# Mutating a minibinder against a Methylosinus DUF1844 protein

The target is a DUF1844 domain-containing protein from Methylosinus.

Target sequence: MSAKEPIEEDITQTTASFALYSAYRLIVVVALAGIPLDESRLRDLETEALIDAAEVMEDMRPKASREAISSGLSVARELFEKYRSWRNSA

Starting binder sequence: NREAVALALEIAPEVERRADFLAARADDDDDDDDDDDDDEFRAYIKELREEMGKDMEETLKKIL

Here is the predicted structure of the unmutated complex.
């Protein structure tokens, strides 16, 4: 039903990039502090990063499609799923 | 913490990869003299991409 406009794809990729960057910054804090990165902390970190990205996108572009933002968050969530799967396999 | 370092190393390339994609799309984007909102958005993204790249490069050196 929906045809995605070019700006919506930019919104999606920006959201994903910022969510990943936000997560990266939080992980750097954890690494520098020497804090263990257990599953609970990883989950909190993911949640915080996704919330930050959504807030930034809504502030930066209030007219942004909620669907485009959600798609970008899903991209970031997939990376976290991949990492958790990797940890559980090791 | 080696697990945190490993995860940071997994995430940083993905951030840069998507930022590069956005830059390529901005060049390839349709030329329209649209609202200032779109121009402001793209300008902000360009600045954000540059800042993220520099920050990640510096912080990776600190944790490696």

Every structure and effect described here comes from a computer prediction of the interface, not from a measurement.

## M56I

Met56, on the binder's second helix, lies against target Tyr21 and Tyr24. What does M56I do to the starting design?

Predicted binding is stronger, and this variant becomes the running best. Ile56 keeps both tyrosine contacts and the backbone hydrogen bond to target Tyr24. With the same partners, the cause is unclear, though a less flexible side chain may help.

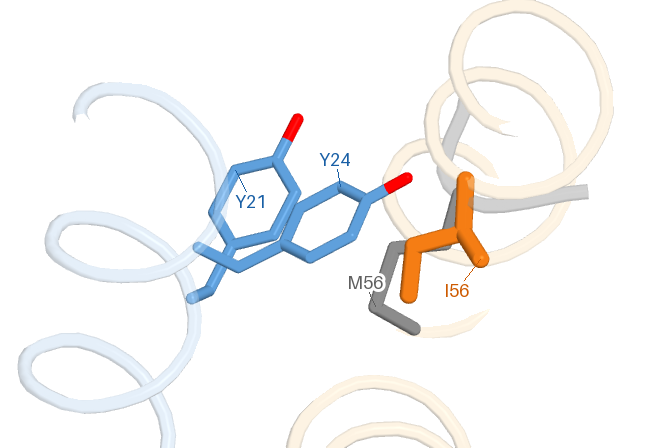
M56I beside target Tyr21 and Tyr24, with the old side chain gray, the new one orange and target residues blue. The close-ups each come from a single predicted structure, whose polar contacts are dashed; some don't hold up in repeat predictions, and the text doesn't count them.

## V15A, D29A and I63L

Binder Val15 touches target Leu20 and Tyr21, loop residue Asp29 sits near the like-charged target Asp10, and Ile63 meets target Val28 and Leu32. What follows from V15A, D29A and I63L?

Predicted binding is about the same, so none is kept. Ala15 adds a backbone hydrogen bond to target Ser17 and the like-charge pairing disappears, but Leu63 loses target Val28. These changes may cancel.

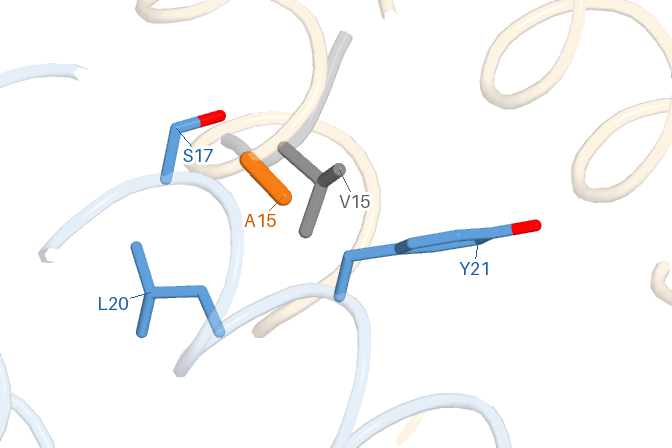
V15A with target Ser17, Leu20 and Tyr21.

## D37L and T59L

Binder Asp37 grazes target Arg61 and Lys63, while Thr59 hydrogen-bonds to target Tyr24 and touches Val28. How do D37L and T59L fare?

Predicted binding is much weaker. Leu37 reaches target Met60, but Leu59 only brushes target Ala31 and Leu32. Losing the hydroxyl at 59 may be costly, as may removing an acid near two basic residues.

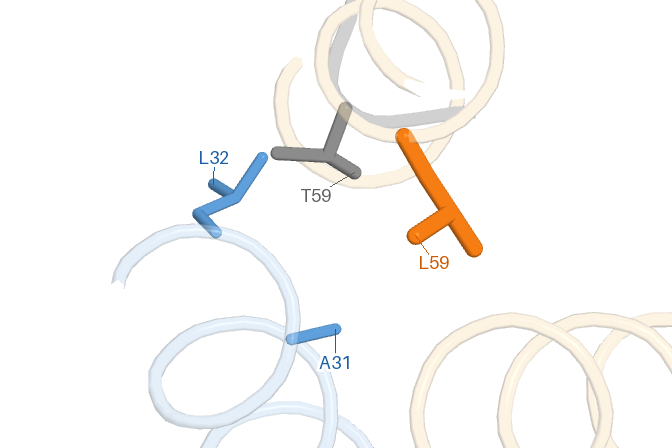
T59L near target Ala31 and Leu32, with the old binder laid onto the new pose.

## L7V, A12G and F41L

Binder Leu7 contacts target Ile27, Tyr83 and Trp86, Ala12 meets target Tyr24, and Phe41 covers a patch including target Ile11, Met57 and Met60. What comes of L7V, A12G and F41L?

The variant has much weaker predicted binding and cannot be placed reliably on the target. All three mutations remove nonpolar surface, and glycine can loosen a helix, so any could contribute.

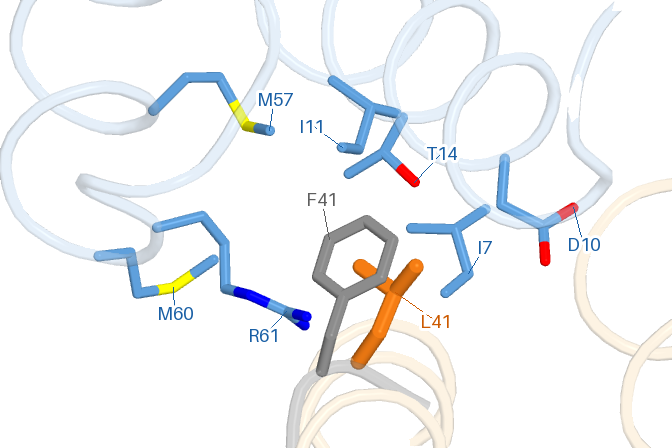
F41L with target Ile7, Ile11, Met57, Met60 and their neighbors.

## I11H

Ile11, on the binder's first helix, rests against target Tyr83. What happens with I11H?

This mutation alone makes predicted binding much weaker, leaving no trustworthy arrangement of the complex. Histidine's polar ring probably suits this largely nonpolar part of the target poorly.

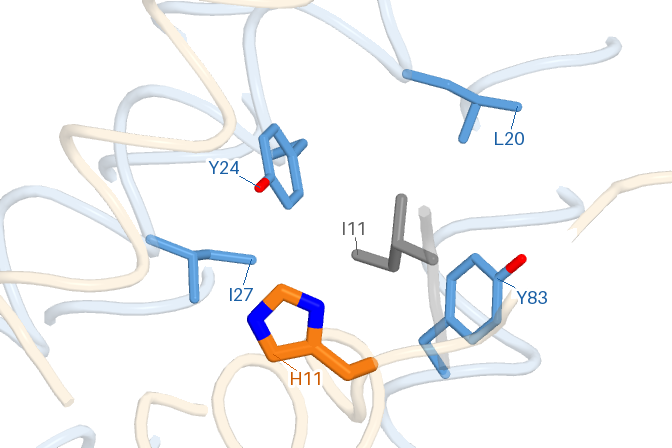
I11H laid onto the earlier design's pose, with target Leu20, Tyr24, Ile27 and Tyr83.

## E10D and E14H

Binder Glu10 leans on target Tyr83, and Glu14 skims target Leu20 and Tyr83. Do E10D and E14H change anything?

They weaken predicted binding. His14 reaches target Leu79, but the shorter binder Asp10 hardly meets target Tyr83, and binder Ile11 loses that ring too. Poorer coverage of the tyrosine may be responsible.

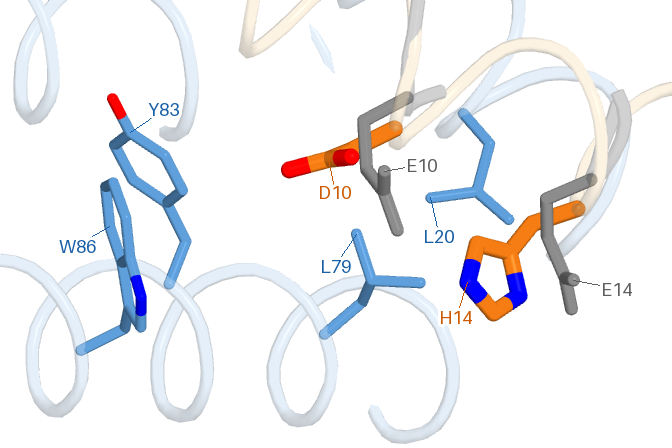
E14H and E10D with target Leu20, Leu79, Tyr83 and Trp86.

## V5I, A8S and R25F

Binder Val5 lightly touches target Ala31, Ala8 sits against target Tyr24, and Arg25 forms a salt bridge with target Asp10. What is the effect of V5I, A8S and R25F?

Much weaker binding is predicted, with no dependable placement. Phenylalanine cannot form the salt bridge, and serine brings polarity to a nonpolar contact. Either might matter, but their effects cannot be separated.

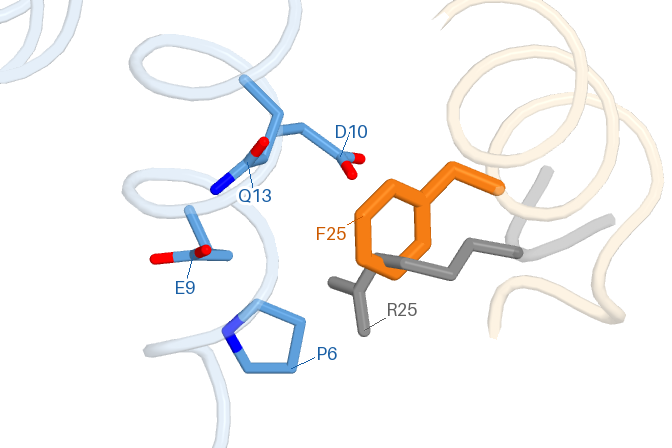
R25F with target Pro6, Glu9, Asp10 and Gln13.

## E14K and D37L

Two binder acids make only glancing contacts: Glu14 with target Leu20 and Tyr83, and Asp37 with target Arg61 and Lys63. Where do E14K and D37L lead?

They lead to much weaker predicted binding. Lys14 meets target Leu79, Leu37 grazes target Arg61, and binder Glu10 and Ile11 both leave target Tyr83. D37L has now appeared in two much weaker variants, which casts suspicion on it without isolating it.

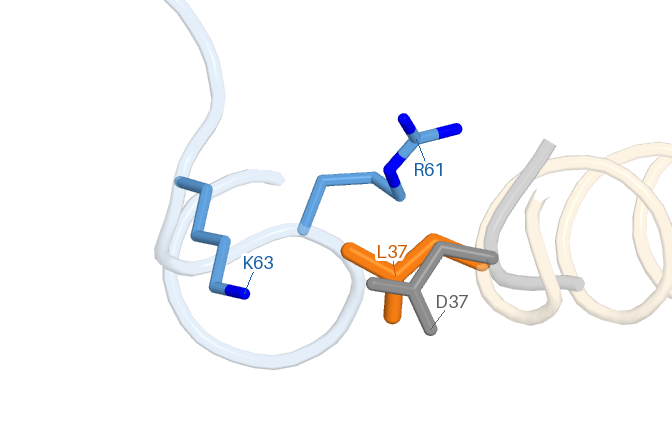
D37L with target Arg61 and Lys63.

## E10D and I11G

Binder Glu10 and Ile11 both lie against target Tyr83. How does the design respond to E10D and I11G?

Predicted binding becomes much weaker, and the binder's position is uncertain. Glycine removes the side chain altogether. As with I11H, this suggests that position 11 needs nonpolar bulk, although E10D may contribute.

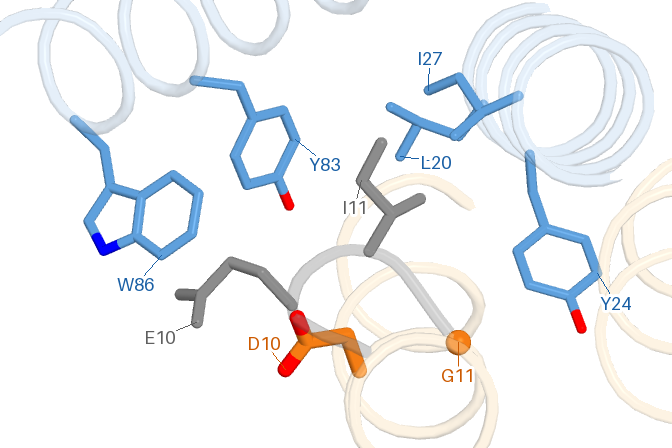
I11G and E10D laid onto the earlier design's pose, with target Leu20, Tyr24, Ile27, Tyr83 and Trp86.

## I11L, V15A and L48Y

Binder Ile11 touches target Tyr83, Val15 meets target Leu20 and Tyr21, and Leu48 rests on target Phe18. What do I11L, V15A and L48Y do together?

Predicted binding is stronger, and all three enter the running best. Leu11 nestles among target Leu20, Ala23, Tyr24, Leu79 and Phe80. Tyr48 keeps target Phe18, adds Tyr21, and hydrogen-bonds to both the side chain and backbone of target Ser17, which also bonds to the backbone of binder Ala15.

Leucine branches farther from the backbone than isoleucine and may fit the pocket better, while tyrosine combines packing with a polar tip. No one mutation can take the credit.

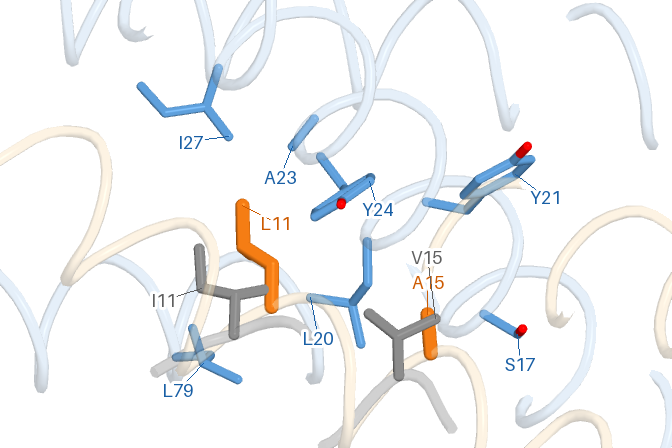
I11L and V15A with target Ser17, Leu20, Tyr21, Ala23, Tyr24, Ile27 and Leu79.

## D37E

Binder Asp37 now has no consistent target partner. Does D37E matter?

Predicted binding hardly changes, so Asp37 stays. Glutamate preserves the charge and only brushes target Pro62, probably too lightly to help.

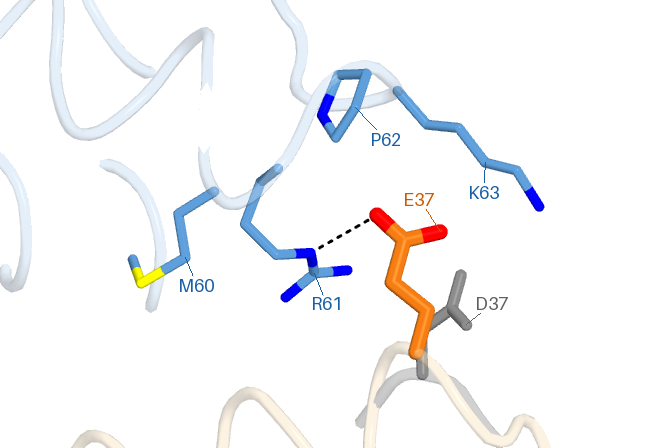
D37E with target Met60, Arg61, Pro62 and Lys63.

## A19I and D55F

Binder Ala19 skims target Ser17, and Asp55 hydrogen-bonds to target Tyr21. What results from A19I and D55F?

Predicted binding stays level, and neither is adopted. Ile19 contacts target Thr14 and Ser17, while Phe55 spreads over target Tyr21, Tyr24 and Arg25. The added packing may only offset the hydrogen bonds lost from binder Asp55 and the backbone of binder Leu60.

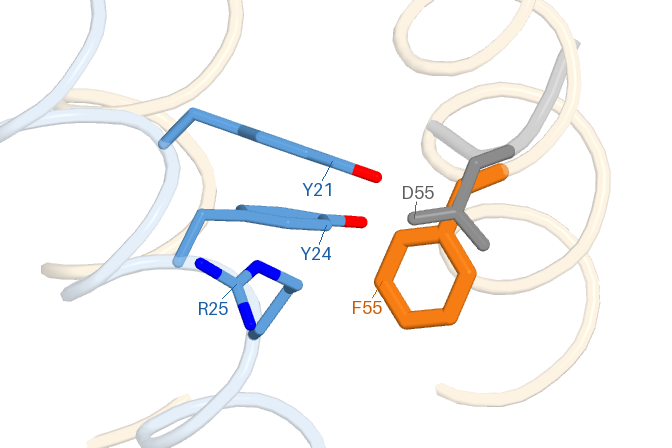
D55F with target Tyr21, Tyr24 and Arg25.

## A4S, E14D and D37Y

Binder Ala4 fits against target Ile27 and Ala31, Glu14 touches target Leu79, and Asp37 lacks a regular partner. How do A4S, E14D and D37Y turn out?

The prediction is much weaker binding, without a reliable bound structure. Serine may be too polar for its site, aspartate may be too short and favors helices less, and tyrosine removes a charge. Which matters most is unresolved.

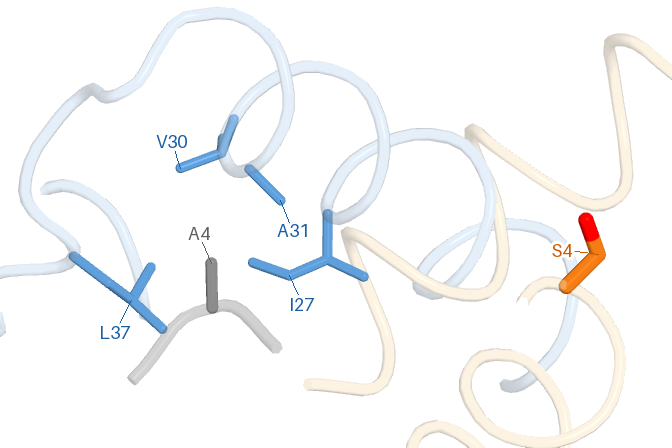
A4S laid onto the earlier design's pose, with target Ile27, Val30, Ala31 and Leu37.

## R42H

Binder Arg42 makes no lasting target contact in the running best. What does R42H do?

It leaves predicted binding essentially unchanged and is not kept. His42 finds no partner either, so there is probably little to gain or lose.

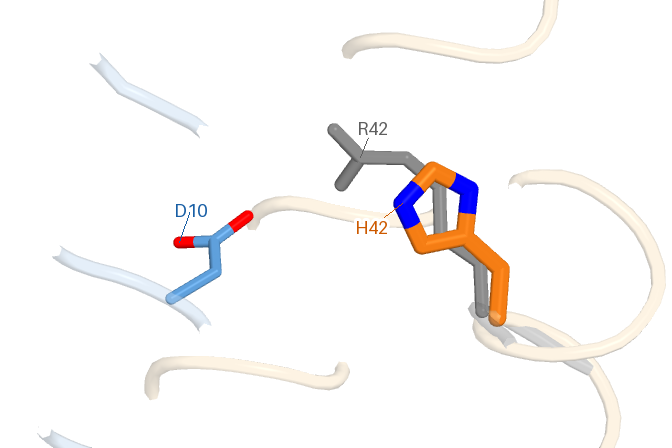
R42H with target Asp10.

## A23I, I56M and I63L

Binder Ala23 has no stable contact, Ile56 meets target Tyr21 and Tyr24, and Ile63 touches target Ala31 and Leu32. What about A23I, I56M and I63L?

With predicted binding about equal, the running best stands. Ile23 gains no partner, Met56 keeps both tyrosines, and Leu63 retains only target Leu32. Isoleucine's earlier advantage at 56 may depend on context or be masked by the other mutations.

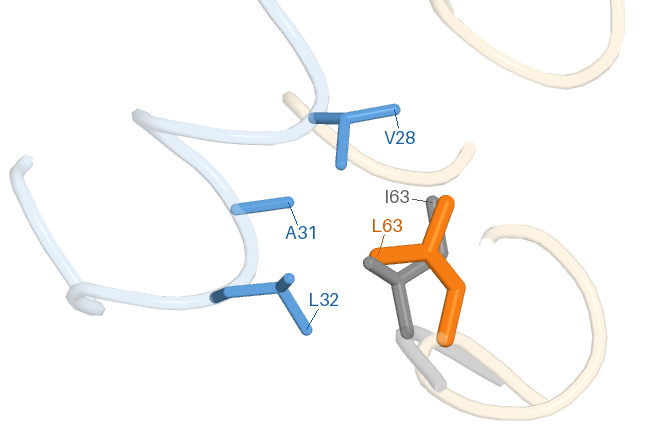
I63L with target Val28, Ala31 and Leu32.

## L11M and D37E

Binder Leu11 sits among target Leu20, Ala23, Tyr24, Leu79 and Phe80, while Asp37 has no settled contact. How do L11M and D37E compare?

Predicted binding is weaker. Met11 keeps those neighbors and adds target Ile27, but binder Ala4 loses that same residue. Since D37E alone makes little difference, L11M is the likelier cause, perhaps because flexible methionine costs more to hold in place.

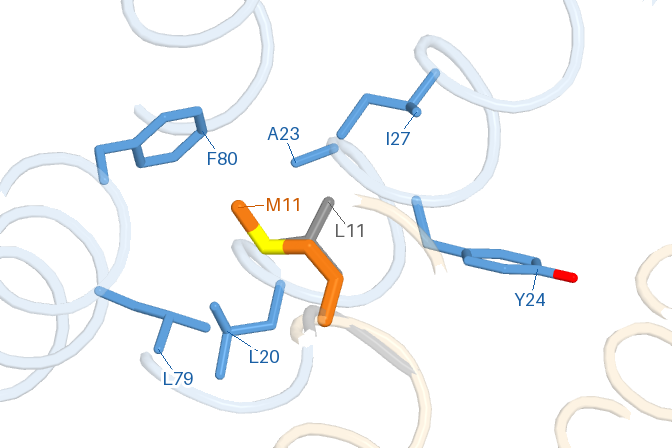
L11M with target Leu20, Ala23, Tyr24, Ile27, Leu79 and Phe80.

## F21Y and T59S

Binder Phe21 has no persistent partner, and Thr59 contacts target Tyr24 and Val28, hydrogen-bonding to the tyrosine. What follows from F21Y and T59S?

Similar binding is predicted, so neither is carried forward here. The binder's new Tyr21 touches target Gln13, and Ser59 preserves threonine's contacts. The hydroxyl at 59 thus seems more important than the methyl group.

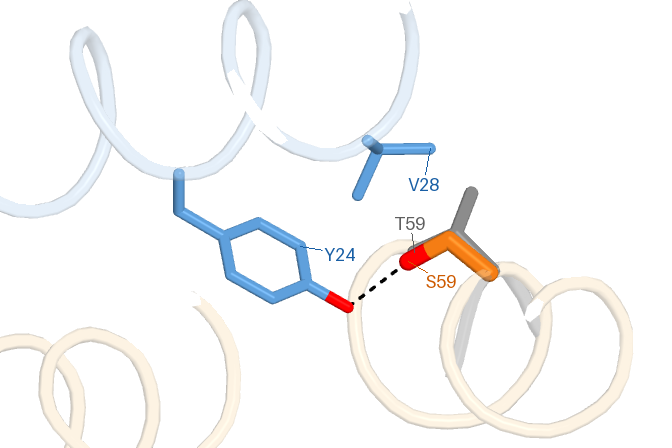
T59S with target Tyr24 and Val28.

## L22V and T59S

Binder Leu22 lies across target Asp10, Gln13 and Thr14, and Thr59 still engages target Tyr24 and Val28. What happens with L22V and T59S?

The pair strengthens predicted binding and joins the running best. Val22 touches only target Asp10, and Ser59 keeps the hydrogen bond. Binder Arg18 gains packing against target Gln13 and Val75, and binder Phe21 reaches target Glu9.

A smaller residue at 22 may let its neighbors settle onto this polar stretch. T59S brings no gain alongside F21Y, which points toward L22V, though neither is tested alone.

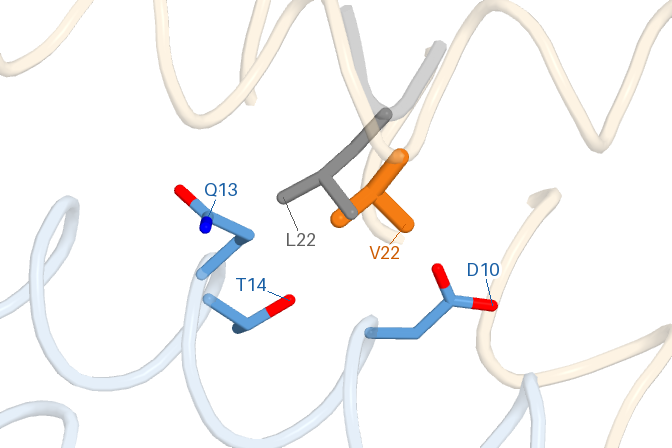
L22V with target Asp10, Gln13 and Thr14.

## D55F

Binder Asp55 touches and hydrogen-bonds to target Tyr21. What does D55F do by itself?

Predicted binding is much the same, and Asp55 remains. Phe55 again covers target Tyr21, Tyr24 and Arg25, while binder Leu60 loses its backbone hydrogen bond to target Tyr24 and binder Ile63 leaves target Val28. The trade appears roughly even.

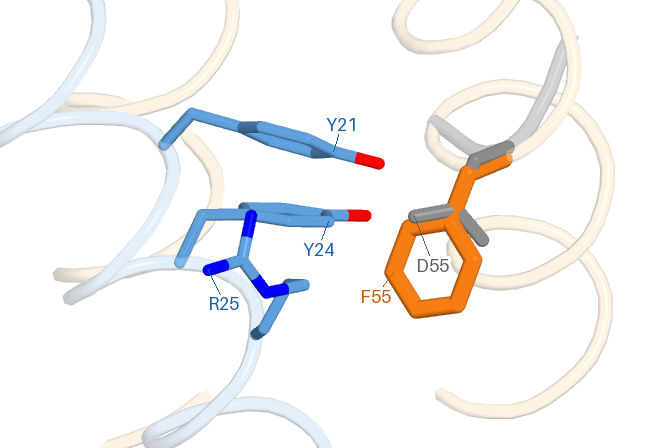
D55F beside target Tyr21, Tyr24 and Arg25.

## What the target wants from a binder

The overall best design carries I11L, V15A, L22V, L48Y, M56I and T59S. Its predicted binding is much stronger than the starting design's, and its interface is modelled with confidence.

Final binder sequence: NREAVALALELAPEAERRADFVAARADDDDDDDDDDDDDEFRAYIKEYREEMGKDIEESLKKIL

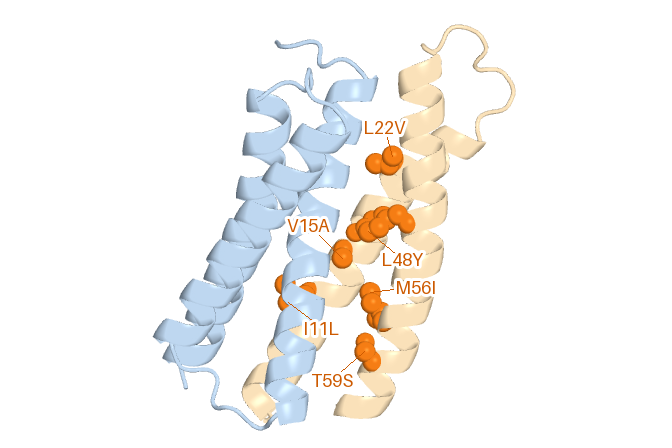
The final complex, with the target pale blue, the binder pale orange and side chains that differ from the start as orange spheres.

On the binder's first helix, the predictions favor leucine at 11, filling the nonpolar pocket around target Leu20, Leu79 and Phe80. Histidine there weakens predicted binding sharply, and variants carrying glycine or methionine also lose ground. Leu7 and the alanines at 4, 8, 12 and 15 complete this face. Farther along, the favored design has a compact Val22, with Arg18 bonding to target Gln13 and Arg25 pairing with target Glu9 and Asp10.

On the second helix, the predictions favor aromatic residues at 41 and 48: phenylalanine over target Met57 and Met60, and tyrosine bonding to target Ser17. Around target Tyr24, they favor a nonpolar residue such as isoleucine at 56 and a small hydroxyl-bearing one at 59.

They argue against shrinking binder Leu7, Ala12 or Phe41, putting serine at 4 or 8, replacing Glu10, Glu14 or Arg25, and placing large hydrophobic residues at 37 or 59, although these warnings all rest on combined mutations. Extra contact is not enough in itself: phenylalanine at 55 touches more of the target with no gain in predicted binding.